# A nanobody against a response regulatory domain

The target is a response regulatory domain-containing protein from Actinomycetota: MARDFTQSPVRVVIVDDHRLFVDALALLLGHDERLDVIGTASDGPTAIDLAVDGNAEVAVIDVRMPEVDGIETAKRLKKRSPETSVILVTGLDEPQIAVQAKEAGAVALLKKGALHDQLKEAIIAAASSRQLTKN

The binder starts as this nanobody: QVQLVESGGGLVQPGGSLRLSCAASGIISSIHRGGWYRQAPGKQRELVARSITGLPPRYADSVKGRFTISRDNDKSTVYLQMNSLKPEDTAVYYCNIFAELGDDYGYRRSWGQGTQVTVSS

The site spans a helical face of the target from R19 to H31, a loop carrying E33, and a strand running from L35 to T40. Both chains are numbered sequentially, without antibody numbering. All structures and binding effects here are computed estimates, untested by experiment. Each design makes swaps in the template, the best binder so far.

## CDR3 and the neighboring loops

Do D104S and R108Y together increase predicted binding, decrease it, or leave it unchanged? They decrease it sharply, and no reliable pose emerges. The binder's D104 forms a salt bridge with the target's R19, while R108 hydrogen-bonds to the backbone of target T40 and rests against L50. Both swaps remove a charge, and either could be responsible.

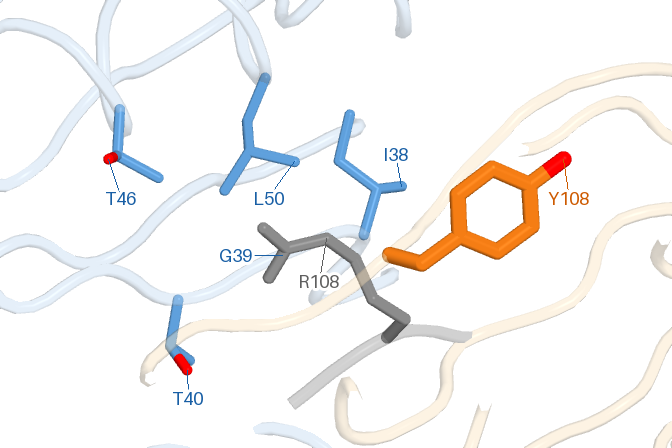
R108Y near target I38, T40 and L50, with the old side chain gray, the new one orange and target residues blue. The close-ups each come from a single predicted structure, whose polar contacts are dashed; only those that persist from model to model count as bonds in the text.

Do R33L and F98P loosen the binder's modeled hold? Yes, greatly, leaving its placement uncertain. The binder's R33 only grazes the target here, but F98 lies against target A26 and V37. Proline removes that ring and constrains the backbone, a plausible cost, though R33L may contribute.

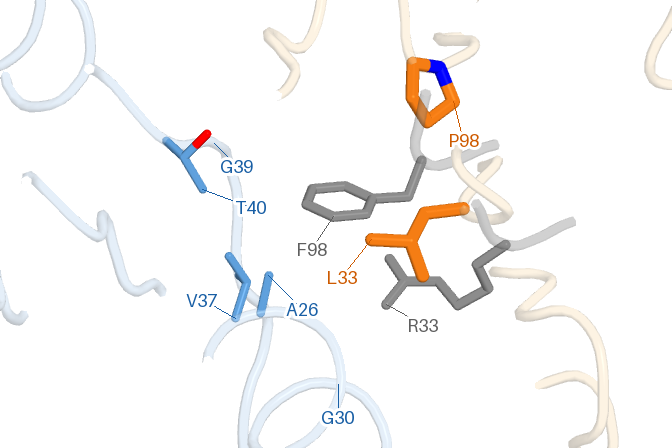
F98P and R33L near target A26, G30 and V37.

Are T53V and E100R tolerated without loss of predicted affinity? Yes, and it even improves, so both enter the template. E100 pairs with the target's R19, whereas R100 bridges to the target's D23 and packs against R19 despite their like charges. V53 brushes target H31, and the framework's Q44 loses touch with target Q7. The new salt bridge may explain the gain, but neither swap is tested alone.

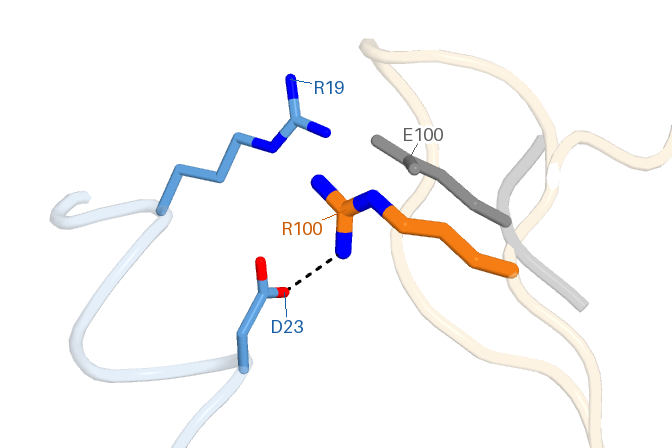
E100R beside target R19 and D23.

True or false: the Y105W design and the template are predicted to bind about equally? False; the design binds worse in the model. Y105 in CDR3 skims target T40, while tryptophan finds no lasting partner and the binder's R58 gains packing on target E33. These small shifts do not explain the decline.

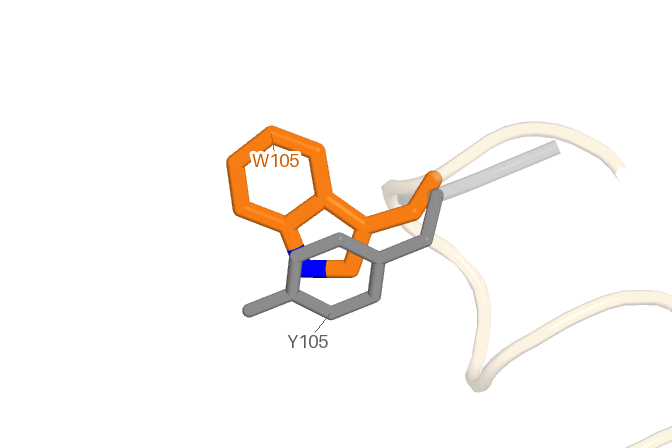
Y105W, with no target residue close enough to be drawn.

## CDR3 along the target's strand

Which way does Y107R move predicted binding? Far downward, with no dependable pose. Y107 pairs its backbone with the target's T40 and lays its ring against D23, A26 and T40. Arginine might seem suited to the acidic D23, but this spot probably needs a broad aromatic face.

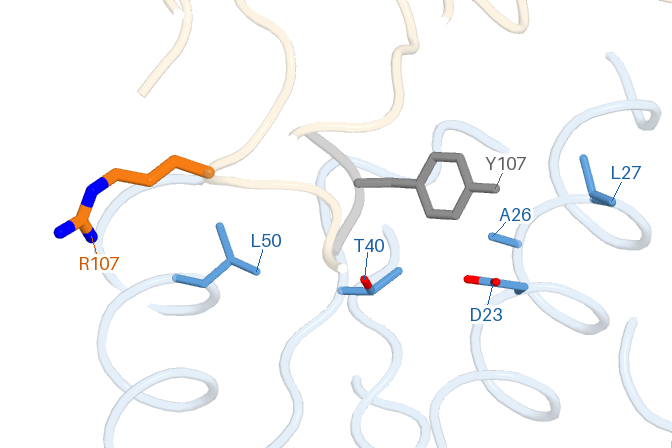
Y107R laid onto the earlier design's pose, near target D23, A26, L27 and T40.

Does R109N weaken the computed grip? Yes, severely. Asparagine keeps the backbone hydrogen bond and packing with target I38, but the salt bridge to target D36 becomes a neutral hydrogen bond. With so much preserved, the charge pairing appears to be what matters.

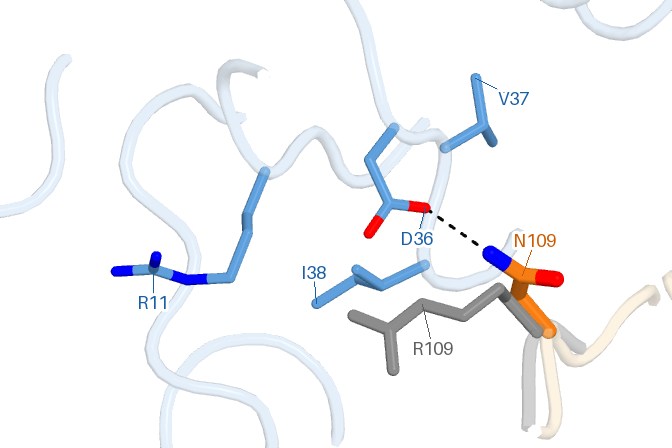
R109N near target R11, D36 and I38.

Can the binder take Y107W without losing predicted affinity? Yes, it gains, and the template now carries W107. The larger ring hydrogen-bonds to target D23 and reaches L27, keeping the contacts with A26 and T40. In CDR1, H32 settles against target G30, and R33 gains hydrogen bonds to the backbone of target G30 and D32, although R100 stops packing on R19. Tryptophan seems to fill the space better and help seat the neighboring loop.

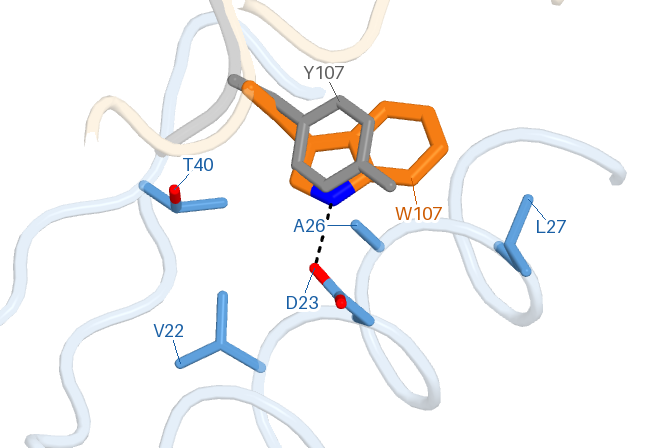
Y107W among target D23, A26, L27 and T40.

Is it true that a design with R108E and R109N matches the template in predicted binding? No; it is far worse and has no trustworthy pose. The swaps remove the arginines that bond to the target's T40 backbone and D36. R109N is already costly alone, so we cannot tell what the acid at 108 adds.

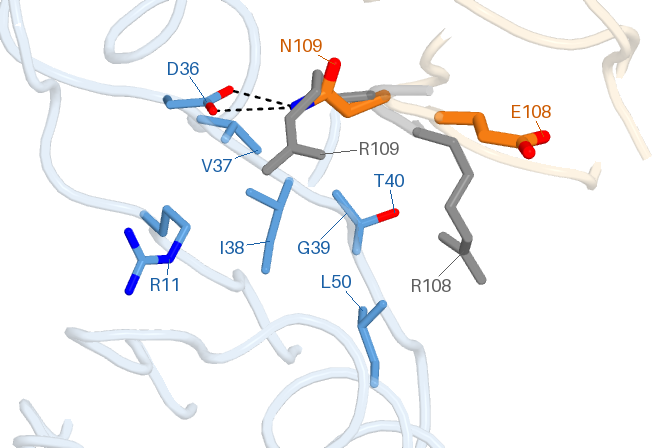
R108E and R109N along target D36, I38 and T40.

## CDR1, CDR2 and the end of the helix

With R33Y and R108Y, does predicted binding rise, fall or stay level? It falls steeply, and the model cannot place the binder with confidence. The binder's R33 hydrogen-bonds to the backbone of target G30, D32 and L35, and R108 to that of T40. Tyrosine probably cannot reproduce arginine's spread of hydrogen-bond donors, though the two swaps cannot be judged separately.

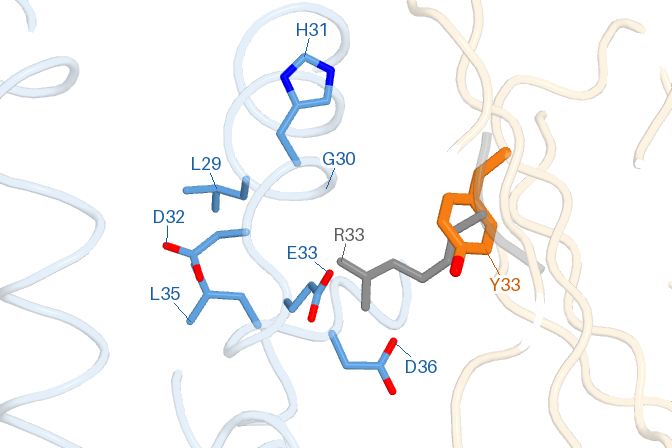
R33Y near target G30, D32 and L35.

Might R50L and R109Y reduce the expected hold? Yes, drastically, and no convincing pose remains. The binder's R50 bonds to the backbone of target T6 and bridges to E33, while R109 bridges to target D36. Both acids lose a positive partner, which likely explains the drop.

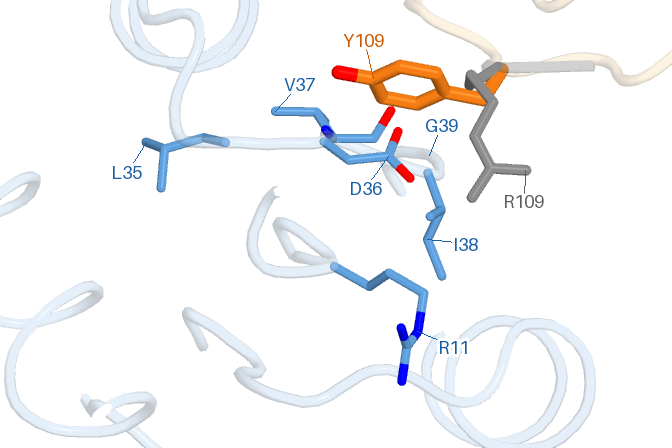
R109Y laid onto the earlier design's pose, near target R11, D36 and I38.

Does predicted affinity survive H32F and Y105W? Yes, it improves, and both are carried forward. The binder's F32 keeps histidine's packing on target L27 and G30 and extends it to H31. Position 105 makes no lasting contact before or after. Since Y105W alone hurt an earlier template, the more hydrophobic ring at 32 is the likelier source of the gain, though it is never tested alone.

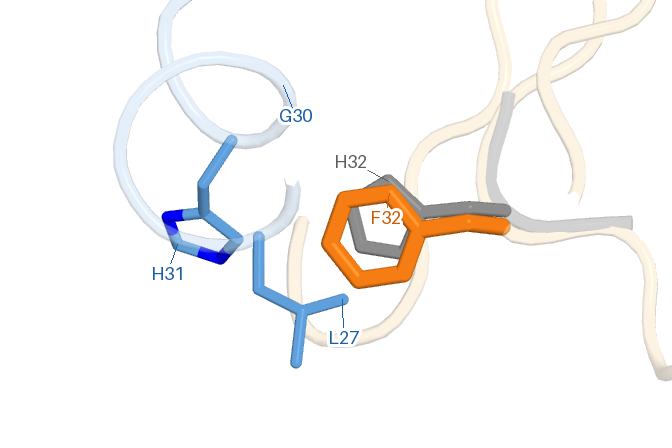
H32F against target L27, G30 and H31.

## CDR2 and position 107

Should we expect R58K with W107Y to bind about as well as the template? No; the prediction is far worse. K58 retains the salt bridge to target E33 but loses arginine's packing there. Y107 hydrogen-bonds to target D23 and touches V22, yet gives up A26 and L27, and the binder's R33 loses its bonds to the target backbone. This fits the earlier advantage of tryptophan, although R58K may share the blame.

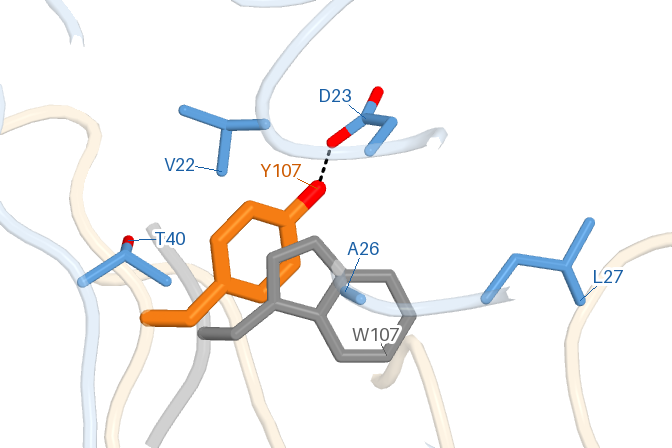
W107Y near target V22, D23, A26 and L27.

How do L55D and W107F affect modeled binding? They decrease it greatly. D55 trades leucine's packing on target H31 for a hydrogen bond. F107 cannot hydrogen-bond to target D23 and misses L27. In CDR1, F32 leaves target G30, and R33 releases the backbone of D32 and L35. The loss may come from both swaps.

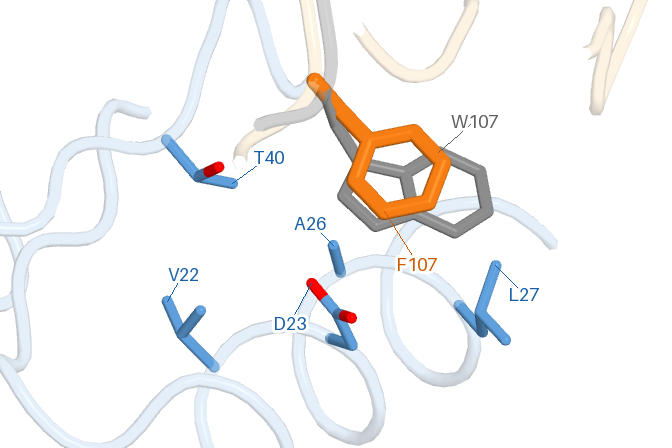
W107F near target D23, A26, L27 and T40.

Do G54S and W107F lessen the predicted hold? Yes, plainly. Serine, like glycine, only brushes target H31. F107 packs against target D23, A26 and L27 but loses the hydrogen bond to D23 and the packing on T40, while R100 stops packing on D23. The smaller drop than in the previous design suggests that L55D carries its own cost, though G54S clouds the comparison.

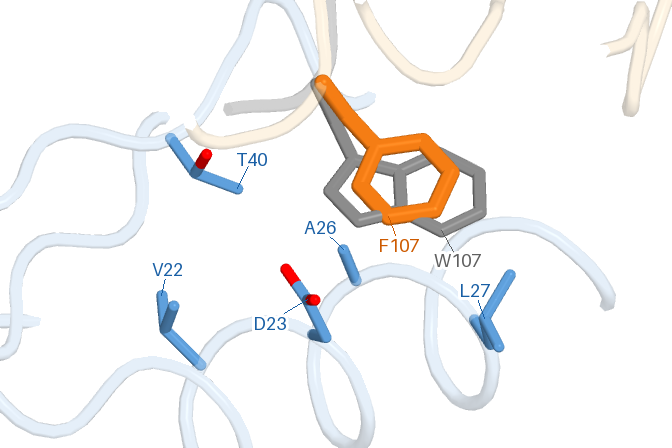
W107F beside target V22, D23, A26 and L27.

## The helix face and its adjoining loop

Are F98W and R100S accepted at no cost in predicted affinity? No, much is lost, along with any reliable pose. F98 fits against target A26 and V37, where tryptophan may be too bulky, and serine cannot replace R100's salt bridge to target D23. Either change could account for the result.

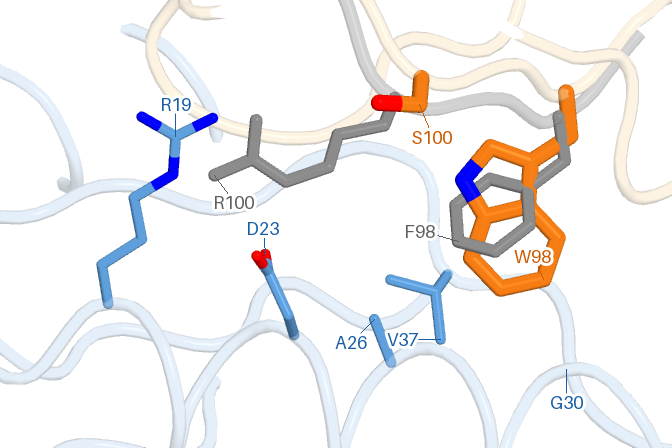
F98W and R100S near target R19, D23, A26 and V37.

True or false: R33W with G54Q leaves predicted binding about the same? False; it is far worse, with no settled pose. Tryptophan probably cannot replace R33's bonds to the backbone of target G30, D32 and L35. Glutamine also adds bulk where G54 lies close to target H31, so the cause remains uncertain.

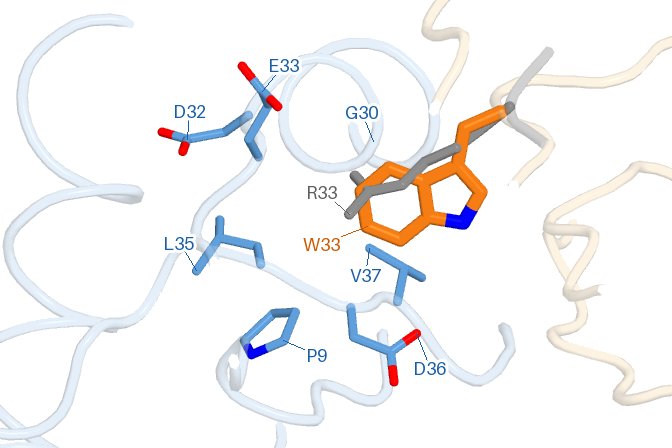
R33W laid onto the earlier design's pose, near target G30, D32 and L35.

## What the target wants

The best design carries H32F, T53V, E100R, Y105W and Y107W. It has a confidently modeled interface and is predicted to bind far better than the start: QVQLVESGGGLVQPGGSLRLSCAASGIISSIFRGGWYRQAPGKQRELVARSIVGLPPRYADSVKGRFTISRDNDKSTVYLQMNSLKPEDTAVYYCNIFARLGDDWGWRRSWGQGTQVTVSS

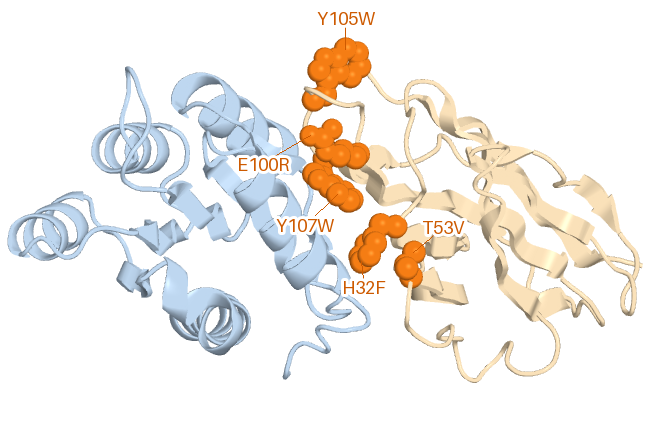
The final complex, with the target pale blue, the binder pale orange and the side chains that differ from the start as orange spheres.

The predictions favor aromatic packing on the target's helix. The clearest preference is for tryptophan at binder position 107, covering target A26 and L27 while hydrogen-bonding to D23. Phenylalanines at 32 and 98 extend that cover, and the aliphatic I52 and L55 lie against target H31.

Around this patch, the models favor arginines. R109 pairs with target D36, R100 with D23, and R50 and R58 with E33, while R33 and R108 bond to the target's backbone. The backbone of binder residues 107 and 109 pairs with target T40 and I38. Apart from 107 and 109, these preferences rest on modeled contacts and combined swaps.

The predictions argue most directly against removing the charge at 109 or replacing the ring at 107 with arginine. They also discourage smaller rings at 107 and, less certainly, replacing F98, putting an acid at 55, or trading the interface arginines for hydrophobic side chains.